The target is a DUF1990 family protein from Kineosporia.

Target sequence: MFTLRPNLPQALAKAEQTVPNEPVDWLKHPPHNAHRLDRTVQLPDRASITECGSALLNWEVHRLAGLRTLASGPAQPGATVVLGMRMGPAWAVAPCRVIEAVQTEQLVAFSYTALPGHPEAGTERFAFVRDERGARFEVSAVSRHVFWGSRLVPFLANFVQGQATEKYLRAGHSLVND

Starting minibinder: MASIIEQLKPREGESMDEQAERIEDILQKLVDDHNLSDDDESIIAIAGFPTHYGGEPSEEAKELLDNL

Computed backbone of the complex, before any changes:
């Protein structure tokens, strides 16, 4: 959805009454012609996966990325979030449903999928992880332009996704800087 | 009076922020004055984005604006 003056409480209430058009996790079962994006930023060894992960599950990475964010609760399966991104004179309002979350000492991650009214269809995953390759923050997405894609030029859709991903990576990294 | 499409075009000496505010004000007034539906508001809001970056509104947006 695009609007000039976003009303996130109303958008959240509306989104809570919806279900995903595609209940299948697109990261596990990518559809034909979907676009895949995988990005990673390495973190300093001092990074706390549990502290960064807690901030992630409380939507702090999304807020630090510059998104207006309103959620039904922490990022747990069944939670609903509405994300607002300013795009010149307009706002994109993107409703999502959390479908999976994991929280351990070495891995904190969640995935959400787009709800009806989202400019894109697909699944996005965010993870703070530590293993033999060190501490890192990962962002993965599999997406496809939906009906609104014919009203957006392709460069605008790629621009929105690229800017959001870059901001997520910087936001996740910034959680380590005291 | 210039057409809505002409009013959305960049102005000489205008910063990106000034342009965005001007386009928002123009389009929000149309939304308010015509009690536009959520779908029509989305179409008009998208119209502001291509014009902000020097593009053209979609044919759907042009048709809607011409019929207001």

All structures and outcomes here are computed rather than measured, so real binding may differ.

## Trial 1: D38→E + S42→E

The binder's D38 forms a salt bridge with target K14, while S42 touches target F2 and hydrogen-bonds to its backbone. In predicted binding, these changes leave the binder about level with the starting design, which remains the baseline. E42 keeps the hydrogen bond and reaches target W148, but E38 only grazes K14, so gains and losses may cancel.

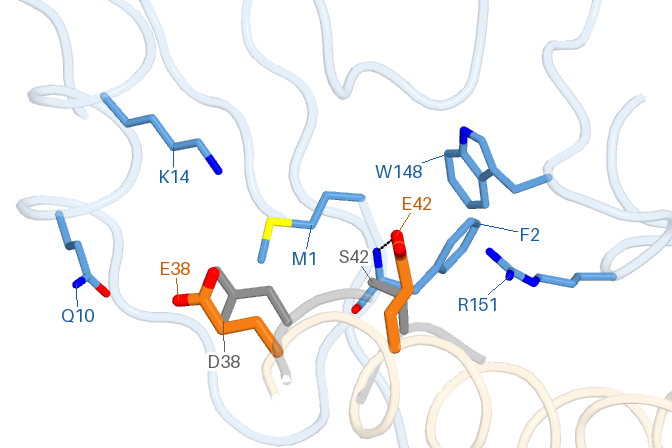
D38→E + S42→E near target F2, K14 and W148, with old side chains gray, new ones orange and target residues blue. Here and below, any dashes link polar atoms that lie close in one sampled model; the text counts only contacts that most of the models share.

## Trial 2: A20→Y + S42→F

Binder A20 rests on target P89, and S42 bonds to target F2. Given these changes, the model expects diminished binding. It cannot place the binder reliably; either aromatic ring may crowd a site that held a small residue.

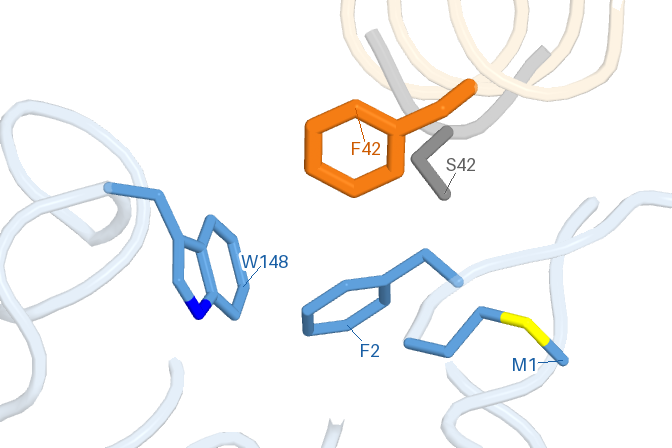
S42→F beside target M1, F2 and W148.

## Trial 3: L27→W + Q28→L

Both original residues touch target L4, and Q28 also meets target R5. With this pair built in, the target is predicted to find the binder a far looser partner. No dependable arrangement emerges. Tryptophan may be too bulky beside L4, though losing the polar glutamine could also matter.

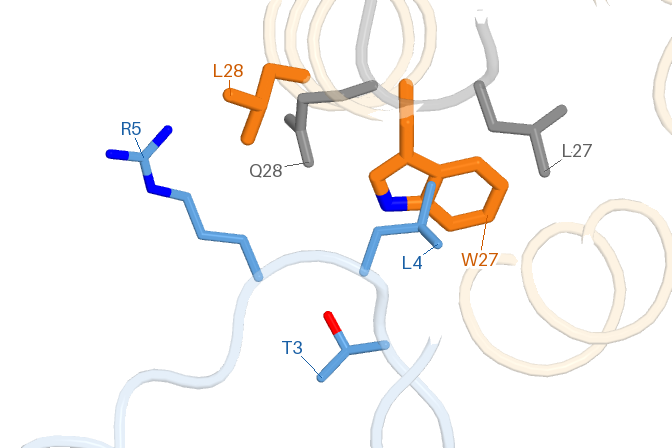
L27→W + Q28→L beside target T3, L4 and R5.

## Trial 4: E24→S + E60→D

Binder E24 skims target L4, R5 and P89, while E60 forms a salt bridge with target R151. The pair improves predicted affinity and enters the baseline. S24 settles against P89, whereas D60 loses the bridge and only brushes target L152. A small residue may fit better beside the proline, but neither change is tested alone.

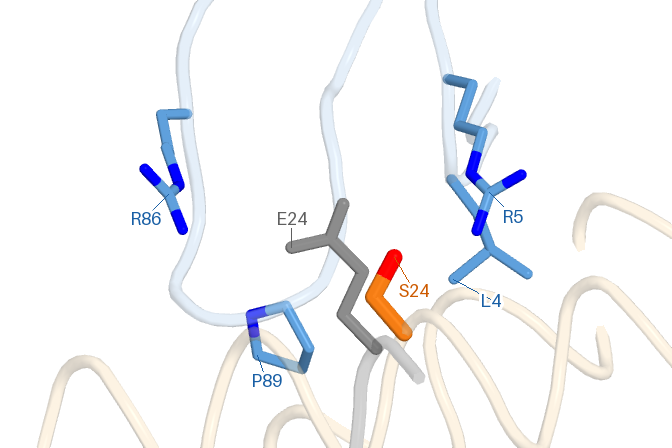
E24→S among target L4, R5, R86 and P89.

## Trial 5: S24→L + S58→A

Binder S24 lies against target P89, and S58, in a loop, touches target L152. Against the target, this form is predicted to perform far worse than the baseline. Its placement is uncertain, but the result fits the idea that position 24 has little room.

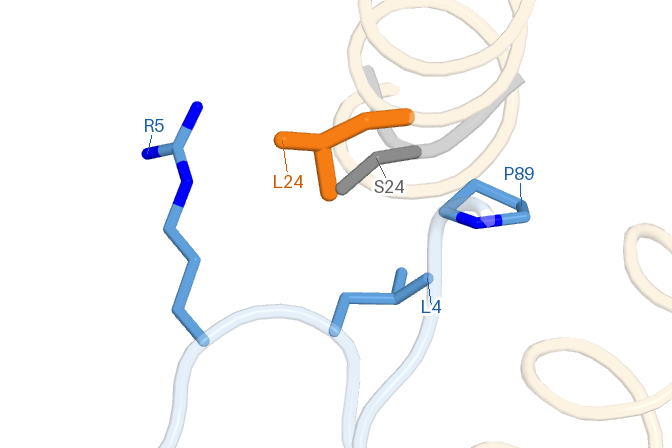
S24→L near target L4, R5 and P89.

## Trial 6: D38→Y + S42→V

Binder D38 touches target M1 and pairs with K14; binder S42 bonds to target F2 and touches F147. In this variant, modelled recognition of the target is far poorer than in the baseline. No trustworthy contacts are available. Removing both a negative charge and a small hydroxyl side chain plausibly costs polar anchors.

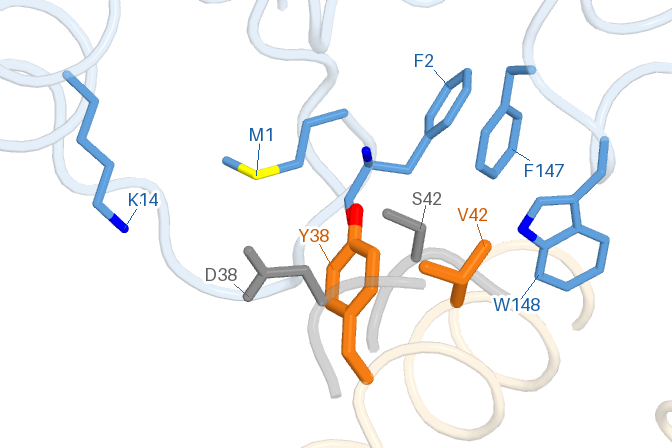
D38→Y + S42→V near target M1, F2, K14 and F147.

## Trial 7: F49→I + H52→N

On the binder's third helix, F49 contacts target M87 and L156, and H52 contacts target P89. For binding the target, the pair is predicted to make the binder superior, and it joins the baseline. I49 now meets target F2, M87, A90 and F155, while N52 stays on P89. Branched isoleucine may fit this hydrophobic patch better than a flat ring, although N52 could share the credit.

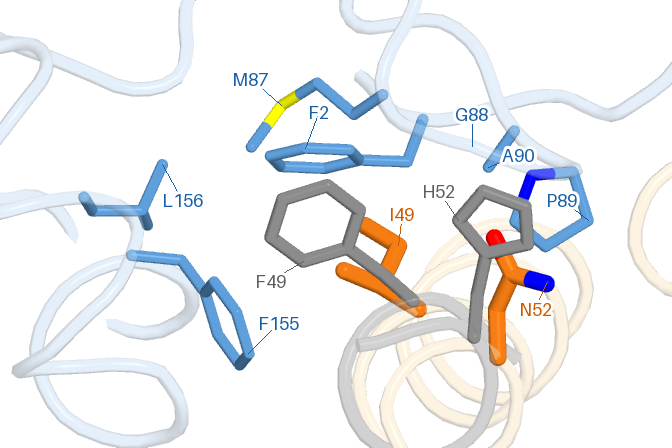
F49→I + H52→N among target F2, M87, P89, A90 and F155.

## Trial 8: I23→L + I43→W

Binder I23 touches target P89, and I43 leans on target W148. With these changes, the model expects weaker binding. L23 retains P89, but W43 shifts to target F147, and a hydrogen bond between binder S24 and target R5 disappears. The large ring may be nudging the binder out of position.

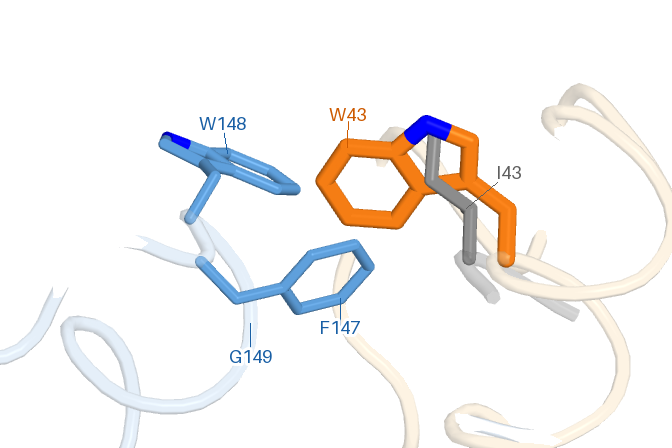
I43→W beside target F147, W148 and G149.

## Trial 9: S42→F + I43→W

Both original residues touch target W148, and S42 also bonds to the backbone of target F2. Carrying both rings, the binder is expected to be a much looser partner. F42 touches F2 without the hydrogen bond, W43 merely grazes target R151, and binder S24 and D25 release target R5. The lost bonds and added bulk probably both contribute.

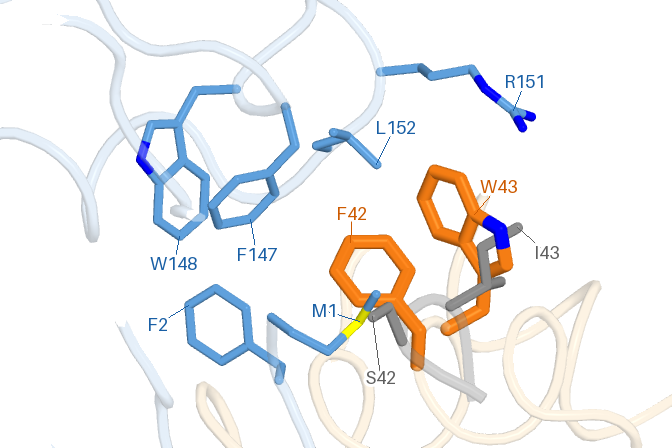
S42→F + I43→W near target F2, W148 and R151.

## Trial 10: Q28→K + N52→I

Binder Q28 lies against target L4 and R5, and N52 against target P89. The changes leave predicted affinity about as it is, so the baseline stands. Both replacements keep those contacts, suggesting some tolerance at these positions. Among other shifts, target R5 trades binder S24 and D25 for a salt bridge with binder D32.

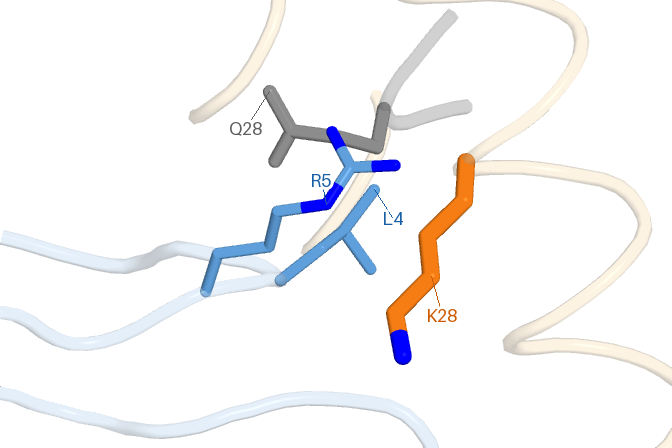
Q28→K beside target L4 and R5.

## Trial 11: Q28→M + I43→E

Binder Q28 contacts target L4 and R5, while I43 contacts target W148. This form performs roughly on a par with the baseline in the model and is not kept. M28 retains both neighbors, while E43 has no lasting target contact. The packing of I43 therefore seems dispensable, unless new contacts elsewhere compensate.

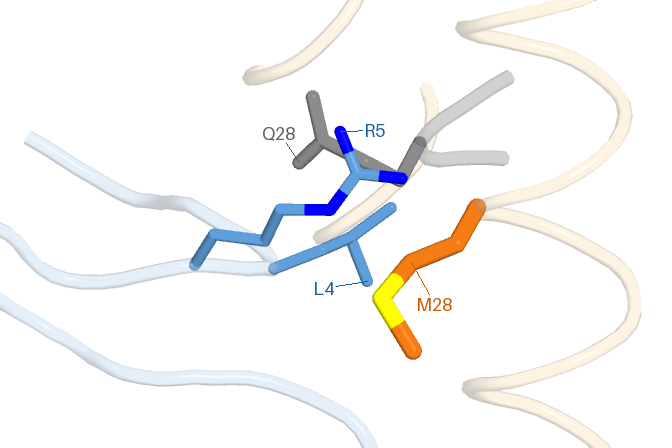
Q28→M beside target L4 and R5.

## Trial 12: A20→F + D38→Q

Binder A20 sits on target G88 and P89, and D38 touches target M1. Predicted recognition in this variant about equals that of the baseline, which stays. F20 keeps the loop contacts, and Q38 adds a hydrogen bond to the backbone of target F2, but binder N52 leaves P89. A ring can apparently fit at 20, making S42→F the likelier problem in trial 2.

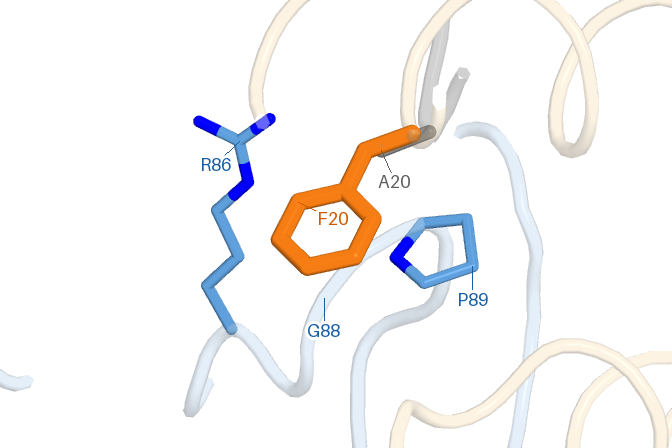
A20→F beside target R86, G88 and P89.

## Trial 13: D38→F + N52→D

Binder D38 meets target M1, and N52 meets target P89. In computed binding, these changes make the binder far inferior to the baseline. The model finds no convincing complex. As in trial 6, a ring at 38 may be unsuitable, though a new charge beside the nonpolar proline could also hurt.

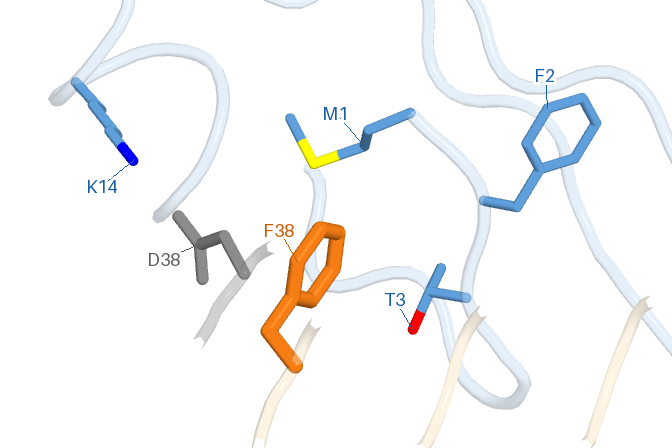
D38→F near target M1, F2, T3 and K14.

## Trial 14: A20→H + Y53→K

Binder A20 contacts target G88 and P89, while Y53 only brushes target F155. Given this pair, the model expects essentially unaltered binding, and the baseline is retained. H20 keeps both loop contacts, and K53 finds no steady partner. Again, position 20 seems to accept a flat ring.

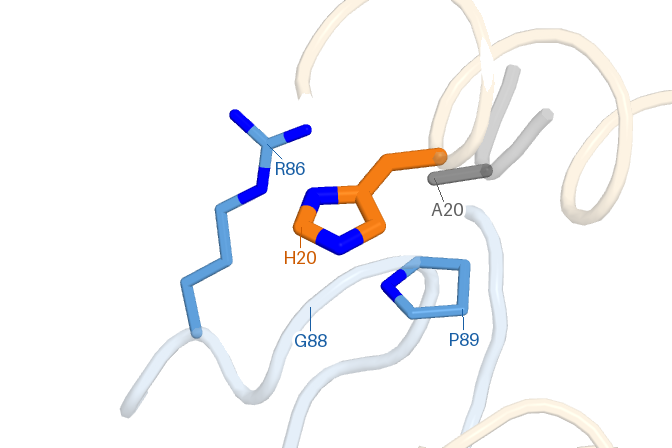
A20→H beside target R86, G88 and P89.

## Trial 15: L27→A + Y53→T

Binder L27 nestles against target L4, and Y53 skims target F155. With both replaced, the target is predicted to find a far looser partner. The binder's position is unresolved. Since 53 tolerates lysine, lost hydrophobic contact at 27 is the likelier cause, although threonine could also unsettle the helix.

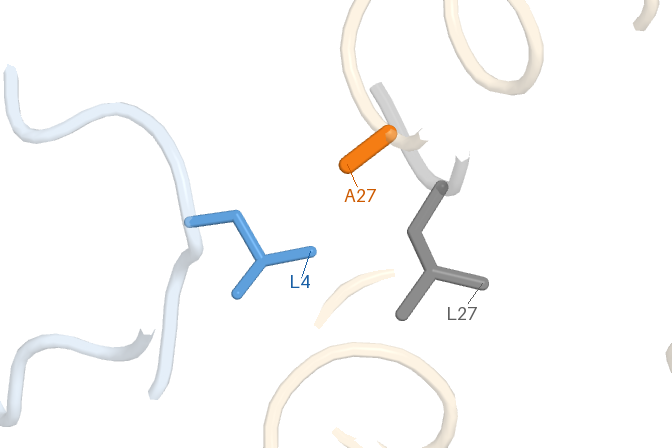
L27→A beside target L4.

## Trial 16: A20→I + L27→F

Binder A20 touches target G88 and P89, and L27 touches target L4. This pair greatly weakens predicted affinity. There is no reliable structure to inspect, but together with trials 3 and 15 it suggests that 27 needs leucine's size and shape. Branching at 20 may add to the cost.

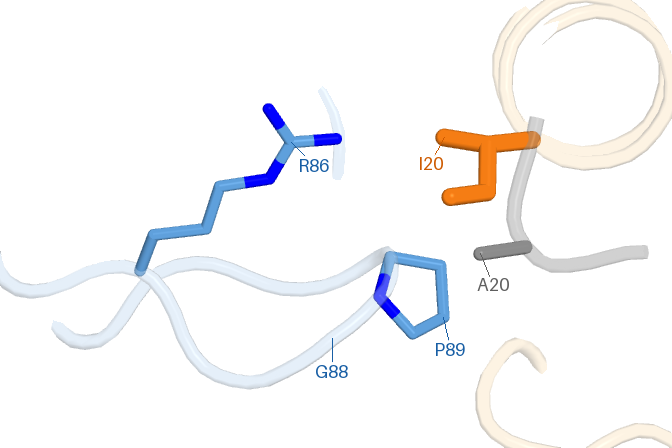
A20→I beside target R86, G88 and P89.

## Trial 17: I46→F + P50→A

In the binder's third helix, I46 contacts target F2, W148 and L152, and P50 contacts target F155. This form is predicted to perform better than the baseline and replaces it. F46 lies against target F2 and G149, while A50 has no steady target contact. Binder D32 takes over target R5 from S24 and D25, and binder E41 bonds to the backbone of target L4. Aromatic packing, relief of a proline-strained helix, or both could explain the gain.

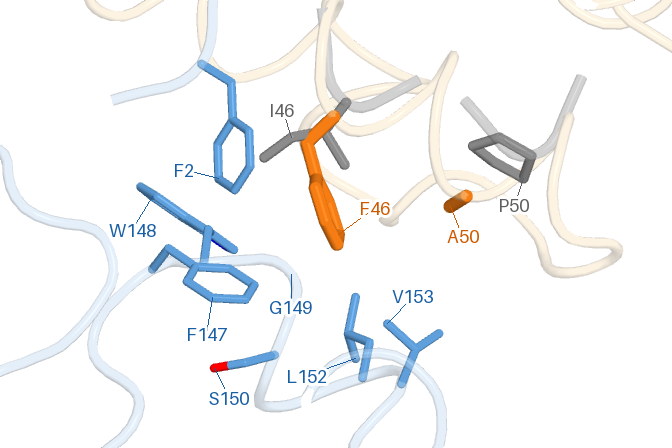
I46→F + P50→A near target F2, W148, G149 and L152.

## The resulting design

The best design carries E24→S + I46→F + F49→I + P50→A + H52→N + E60→D and is predicted to bind far better than the start, with a confidently modelled interface.

Final sequence: MASIIEQLKPREGESMDEQAERISDILQKLVDDHNLSDDDESIIAFAGIATNYGGEPSEDAKELLDNL

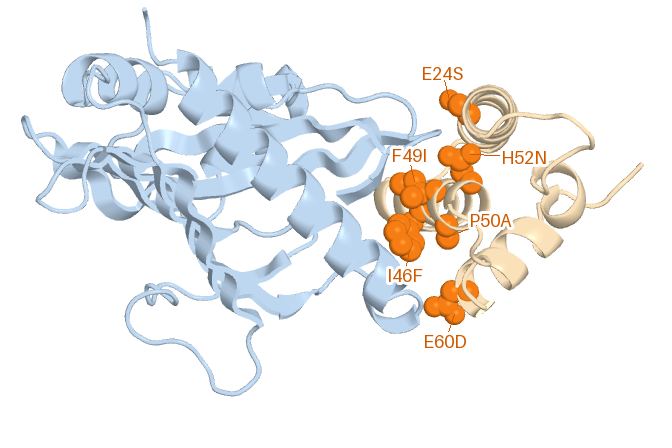
The final complex, with the target pale blue, the binder pale orange and side chains that differ from the start as orange spheres.

## What this target wants

The predictions favor a hydrophobic helix face over target F2 and the M87–A90 stretch, supplied by binder A45, F46 and I49, with alanine rather than proline at 50. Around target P89, they favor a small residue at binder 24, where serine ends up hydrogen-bonding to the proline's backbone, supported by binder A20, I23 and an uncharged residue at 52. Target L4 appears best served by leucine at binder 27.

Polar contacts complete the modelled interface. Binder 42 favors a side chain that can hydrogen-bond to the backbone of target F2, and binder E41 engages target T3 and L4. Binder D32 and D38 pair with target R5 and K14, although other polar residues seem acceptable at 38. Binder positions 20, 28 and 53 allow some variety.

The predictions disfavor aromatic rings at binder 38, hydrophobic residues at 42, tryptophan at 43, leucine at 24, and either alanine or a ring at 27. Because every change is tested in a pair, each of these preferences remains an inference.